Side-chain swaps in a minibinder against a bacterial zinc-finger protein

The target is a bacterial transcription factor zinc-finger domain-containing protein, or possibly one domain of it, and the binder is a 72-residue minibinder.

Target sequence: MMVWKKVEAGTLPTEAPVKLWAGNGRGEPCTACEQPILKSQAEYEPQYDGRAPIRLHVGCHGLWEAERRRRGYLPDD

Starting binder: PIRVIITEGGIPARVTIYPNPKTKPARVHMEGIPKMSSRAFRRLMLHIIEIVKAHRLKSHFTEATLAILRSN

Backbone model:
């Protein structure tokens, strides 16, 4: 699956962000699926120190969290 | 901006909601969330959206996205 490959490659981080922006897309690519996040869509922007920002669709953010949980980086619900 | 502290899953998140003109969705900043579970995070987002709507600001989520958040 694309998300797990990007986590393995380091393109998507495994650590929890300390800050998060949420808003509408501005047409920039989703870090997970590489498709643009449209103005009609919500965008999550996890923020890290010393790292380029990542942008995620709501669904892609959920898949990213599921992969982090599978790897033991998030607590179970 | 609207500043609130919302506690979900025992974790107090500092939330700042930046209003925009009527035609643009509000933008939201969150701090203090590094160990929040996915369930607690979804509850936090739903709470934030209720606040956005209560202030008559445009939400950054569609109804389809809200249904997904509520179903989990």
């Amino acid at each position: 699956m694309m998300v797990w490959k990007k986590v393995e490659a380091g393109t998507l981080p495994t650590e929890a962000p300390v800050k998060l922006w949420a808003g509408n897309g501005r047409g920039e690519p989703c870090t997970a699926c590489e498709q643009p996040i449209l103005k009609s869509q919500a965008e999550y922007e996890p923020q890290y120190d010393g790292r380029a920002p990542i942008r995620l669709h709501v669904g892609c953010h959920g898949l990213w969290e599921a992969e982090r949980r599978r790897r033991g980086y998030l607590p179970d619900d | 901006p609207i500043r609130v502290i919302i506690t979900e899953g025992g974790i107090p998140a500092r939330v700042t909601i930046y209003p925009n003109p009527k035609t643009k969705p509000a933008r939201v900043h969150m701090e203090g969330i590094p160990k929040m579970s996915s369930r607690a995070f979804r509850r936090l987002m739903l709470h934030i959206i209720e606040i956005v709507k209560a202030h008559r600001l445009k939400s950054h989520f569609t109804e389809a996205t809200l249904a997904i958040l509520r179903s989990n």

All structures here are computed rather than measured, so every effect on binding is a prediction.

The binder's third strand pairs with a target strand, with backbone hydrogen bonds from binder V28 and M30 to target A22 and L20. Its first helix sets F41 and M45 against target Y44, while binder H60, F61 and T65 cover the surface around target N24, A42 and V58. Each round tests a swap against the reference, the best design so far, beginning with this one.

Round 1. The swap F41H, in the binder's first helix, is strongly disfavored by the calculation. Phenylalanine nestles among target L20, Y44 and H61, whereas the histidine variant cannot be placed on the target with confidence. This largely hydrophobic site probably suits a nonpolar ring better than a smaller, polar one. F41 stays.

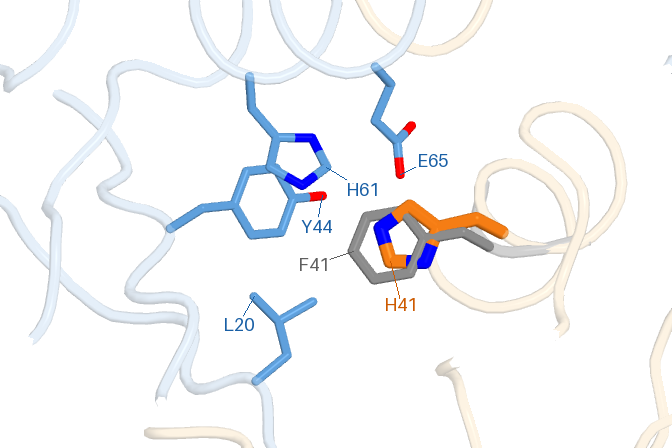
F41H beside target L20, Y44, H61 and E65, with the old side chain in gray, the new one in orange and target residues in blue. The close-ups each come from a single predicted structure, whose polar contacts are dashed; a bond that most other predictions lack is treated as absent in the text.

Round 2. S37T, in the loop before that helix, leaves the modelled interface about as good as before. Serine only grazes target P75, D76 and D77, while threonine, with its extra methyl group, rests against P75 and D77. The closer contact brings no evident benefit, so the reference keeps serine.

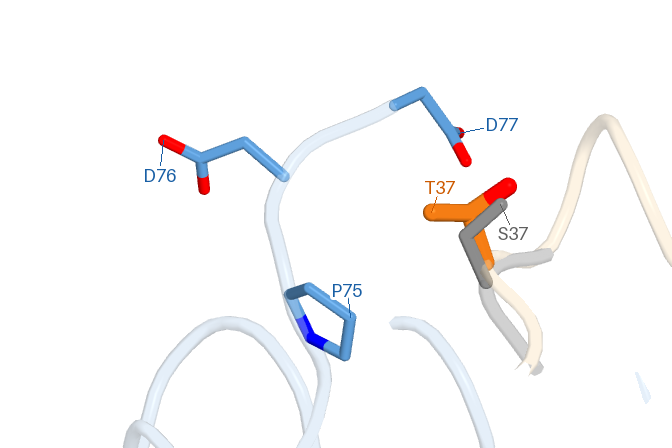
S37T near target P75, D76 and D77.

Round 3. S37H, at the same position, is expected to hurt. Serine's light contact with the target's tail gives way to a model with no reliable binding arrangement. Since threonine is tolerated, the imidazole ring may simply be too bulky here. The swap is dropped.

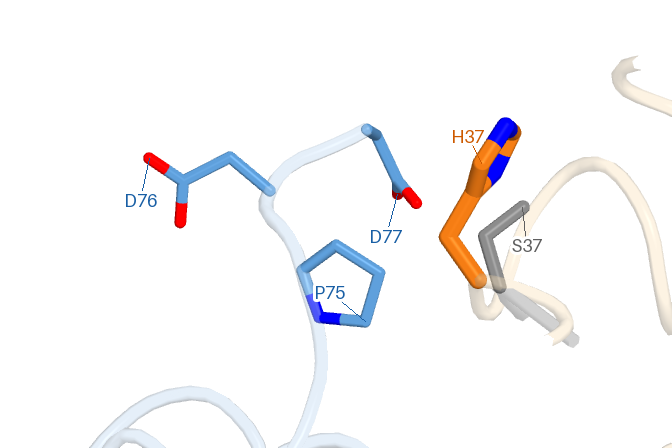
S37H near target P75, D76 and D77.

Round 4. With M30Y, in the third strand, the modelled interface deteriorates sharply. Methionine lies against target L20 and pairs with its backbone, but with tyrosine the binder's placement becomes uncertain. A rigid ring may not fit where a flexible chain does, which could disturb the strand pairing as well. M30 is retained.

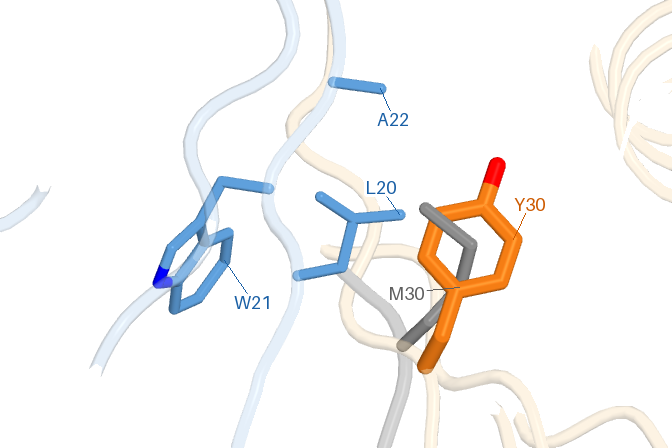
M30Y alongside target L20, W21 and A22.

Round 5. The calculation disfavors G32Y, in the loop after that strand. Glycine only brushes target V18, and the tyrosine variant yields no trustworthy complex. The loop may need a backbone shape that glycine adopts easily, or may lack room for a ring. Glycine remains.

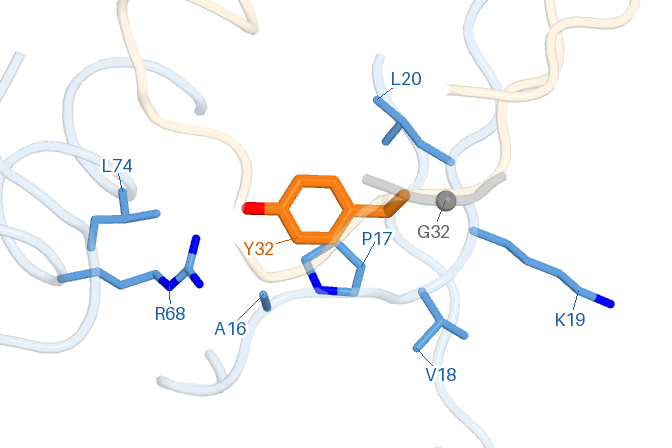
G32Y, with the variant laid onto the earlier design's pose, near target A16, P17, V18, K19, L20, R68 and L74.

Round 6. H60D, in the loop before the binder's second helix, is expected to hurt. Histidine lies along target A22, G23 and N24, whereas aspartate scarcely reaches N24. Binder F61 also loses target Y44, and binder I68 replaces T65 against target V58. The shorter side chain seems to cover this surface less well, and H60 stays.

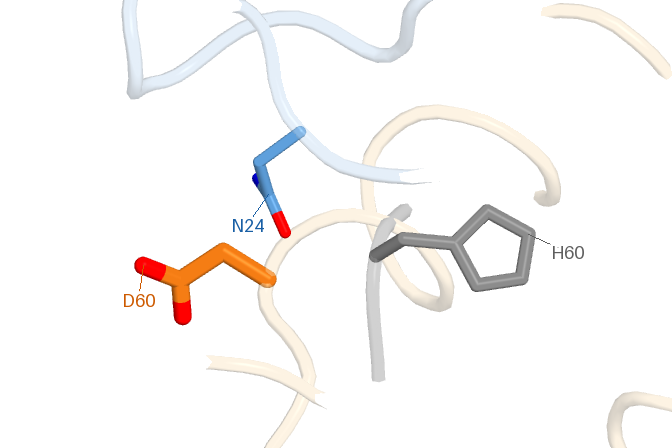
H60D near target N24, with the old binder laid onto the new pose.

Round 7. With H29L, in the third strand, the modelled interface improves greatly. Both histidine and leucine sit against target K19 and W21, so new partners do not account for the gain. A nonpolar side chain plausibly makes a better neighbor for the tryptophan ring and the hydrocarbon stem of the lysine. This variant becomes the reference.

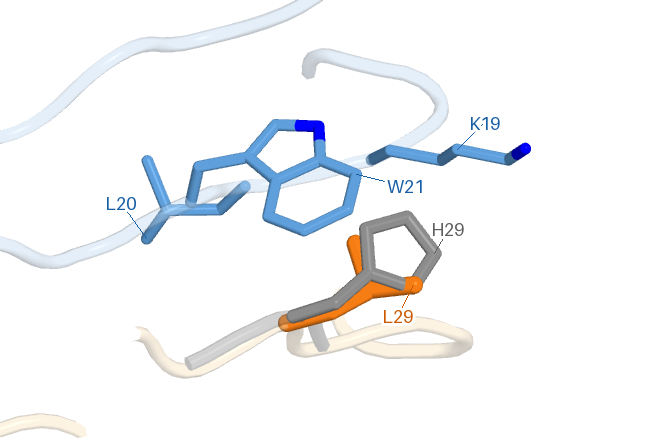
H29L beside target K19, L20 and W21.

Round 8. H60N is disfavored by the calculation. In the reference, histidine covers target A22 and G23. Asparagine instead meets target N24, hydrogen-bonds to it through the binder backbone, and also bonds to the backbone of target K39. Binder F61 gains contacts with target G23 and N24, and binder I68 with target V58, but binder S38 loses its hydrogen bond to target E65. The added contacts apparently fail to repay the losses, so histidine is kept.

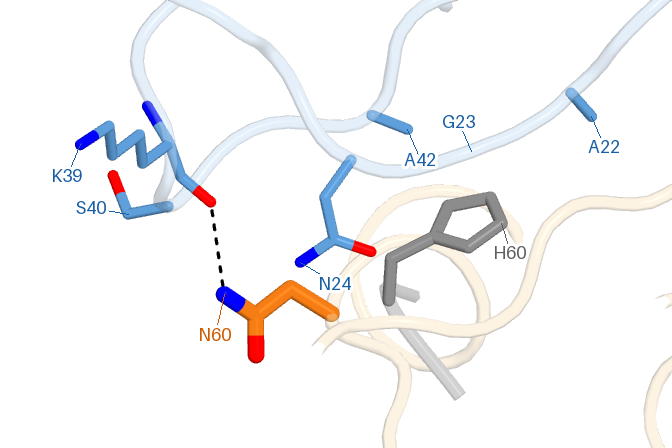
H60N among target A22, G23, N24, K39, S40 and A42.

Round 9. L29E is expected to hurt badly. Leucine's contact with target K19 and W21 gives way to a complex that cannot be modelled reliably. Although glutamate could in principle pair with the lysine, the cost of partly burying a charge beside the tryptophan probably dominates. The reference is unchanged.

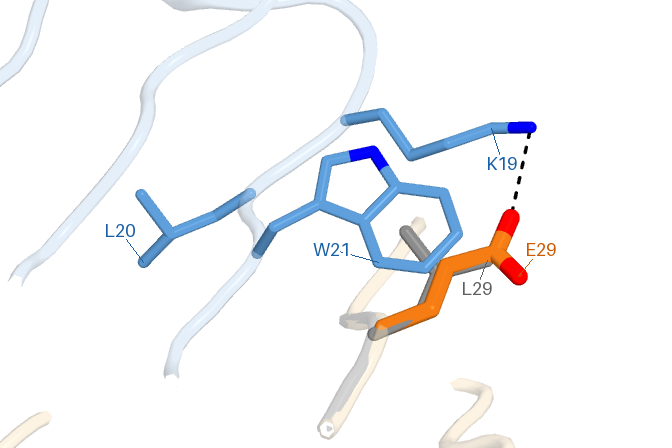
L29E beside target K19, L20 and W21.

Round 10. The calculation is about neutral toward L29A. Alanine still touches target W21 but no longer reaches K19. This suggests that contact with the lysine is dispensable, and that leucine's advantage over histidine owes more to nonpolar character than to size. Leucine is carried forward.

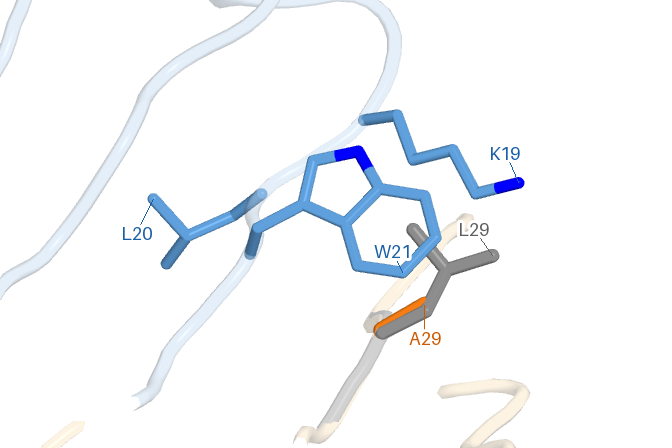
L29A beside target K19, L20 and W21.

Round 11. P34E, in the loop between the third strand and first helix, is favored by the calculation. Proline only skims target A16 and R68, while glutamate settles against A16. No salt bridge appears, so the benefit may come from closer packing or from freeing the backbone of proline's ring. E34 joins L29 in the reference.

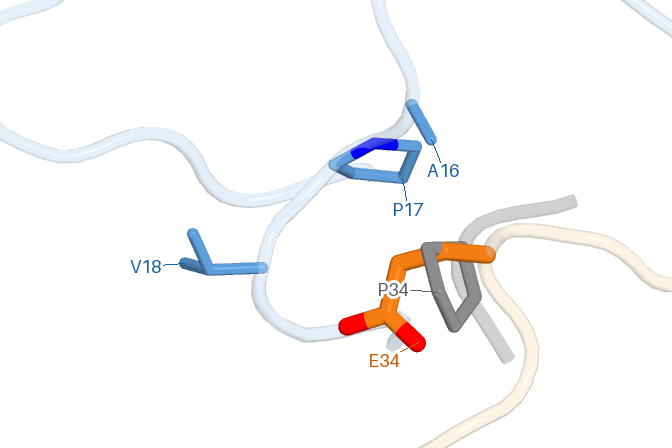
P34E near target A16, P17 and V18.

Round 12. With L29I, the modelled interface deteriorates severely. Isoleucine meets target K19 and W21 just as leucine does, but binder Y18 loses its contact with W21. Isoleucine usually suits strands, yet it branches next to the backbone, unlike leucine or alanine, and may upset the packing around the tryptophan. The contacts only partly explain so large an effect. Leucine stays.

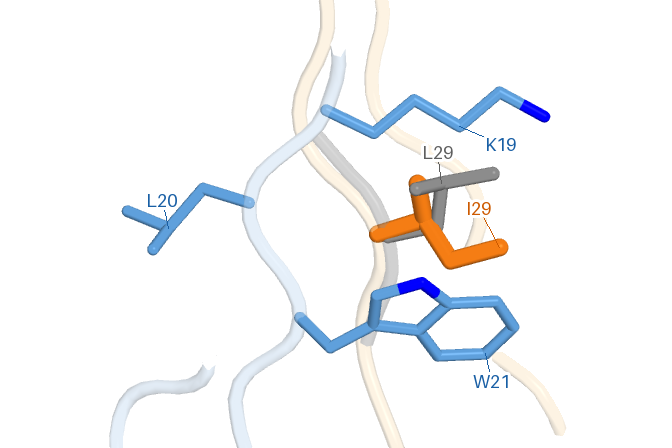
L29I beside target K19, L20 and W21.

Round 13. P25R, in the loop leading into the third strand, is expected to hurt. Proline rests on target N24, which arginine hardly touches. Binder F61 and I68 gain target A22 and V58 respectively, but the hydrogen bond from binder S38 to target E65 disappears. Proline may hold this loop in a useful shape, and it is retained.

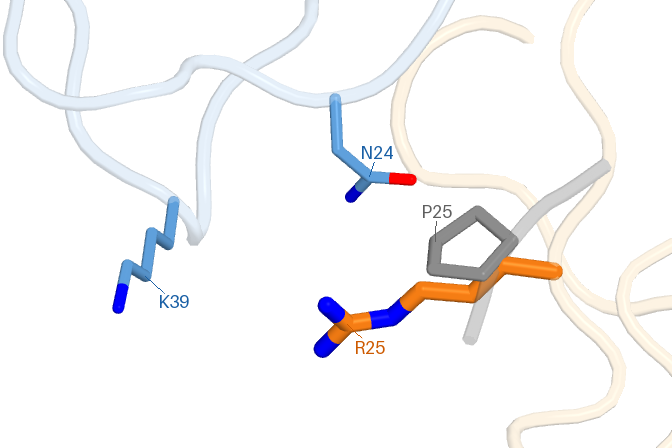
P25R near target N24 and K39.

Round 14. T65E, in the binder's second helix, is expected to help. Threonine contacts only target V58. Glutamate keeps that contact, extends to target Q41 and A42, and hydrogen-bonds to the A42 backbone. Binder H60 also gains target N24, and binder I68 gains target V58. The longer side chain probably helps by bringing its carboxylate within reach of a backbone amide. The swap enters the reference.

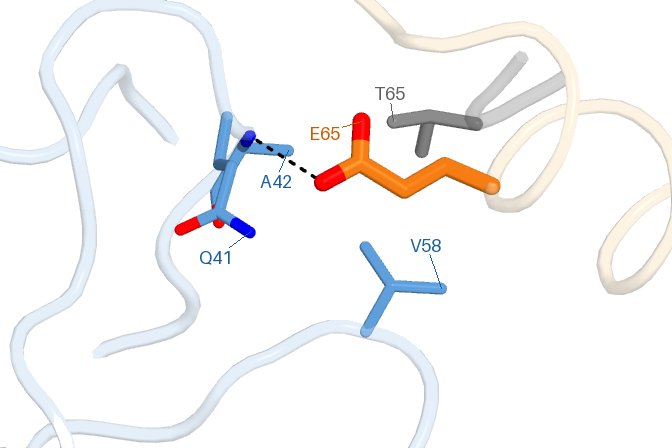
T65E alongside target Q41, A42 and V58.

Round 15. S37D makes little difference to the modelled interface. Aspartate presses on target P75 and D77, which serine only grazes, but it places a negative charge near that of D77. Packing and repulsion may cancel, or both may matter little at the target's tail. Serine remains.

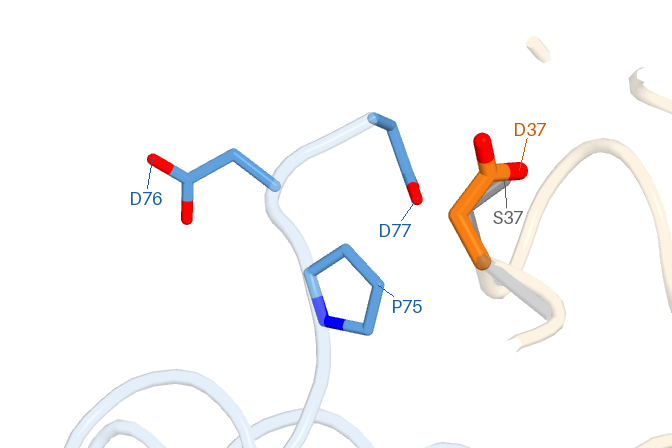
S37D near target P75, D76 and D77.

Round 16. F61H, in the loop before the second helix, is neither favored nor disfavored to any clear degree. Either ring lies against target A42, and histidine adds a hydrogen bond to target Y44. Binder H60 also gains contact with target G23 and a backbone hydrogen bond with A42. The new bonds may merely offset the cost of taking polar groups out of water. The reference keeps F61.

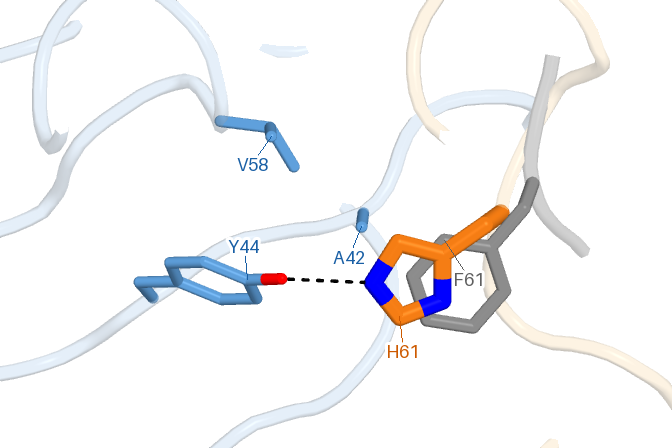
F61H near target A42, Y44 and V58.

The best design overall carries H29L, P34E and T65E. The calculation strongly favors it over the start, and its interface is predicted with confidence.

Final binder: PIRVIITEGGIPARVTIYPNPKTKPARVLMEGIEKMSSRAFRRLMLHIIEIVKAHRLKSHFTEAELAILRSN

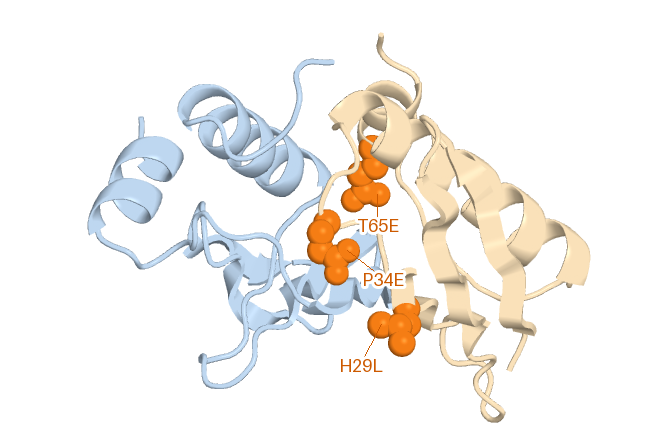
The whole final complex, with the target in pale blue, the binder in pale orange and the side chains changed by H29L, P34E and T65E as orange spheres.

The predictions favor a binder that pairs its V28 and M30 backbone with the target strand and surrounds target W21 with Y18, R27 and residue 29, while R27 forms a salt bridge to target E45. Binder position 29 does best with a nonpolar side chain unbranched near the backbone, either leucine or alanine, and poorly with histidine, glutamate or isoleucine. Around target L20, the preference is for flexible methionine at binder position 30 and nonpolar phenylalanine at 41.

Farther out, the models favor glutamate at binder position 34, against target A16, and at 65, where it reaches the backbone of target A42. Binder S38 hydrogen-bonds to target E65 and R69, although no swap tests it directly. Binder position 37 accepts small polar or acidic residues, and 61 accepts either ring tried. The predictions advise against large rings at 30, 32 and 37, histidine at 41, arginine in place of P25, and shorter polar replacements for H60. Added contacts alone are a poor guide on this target, since several swaps gain them with no predicted benefit.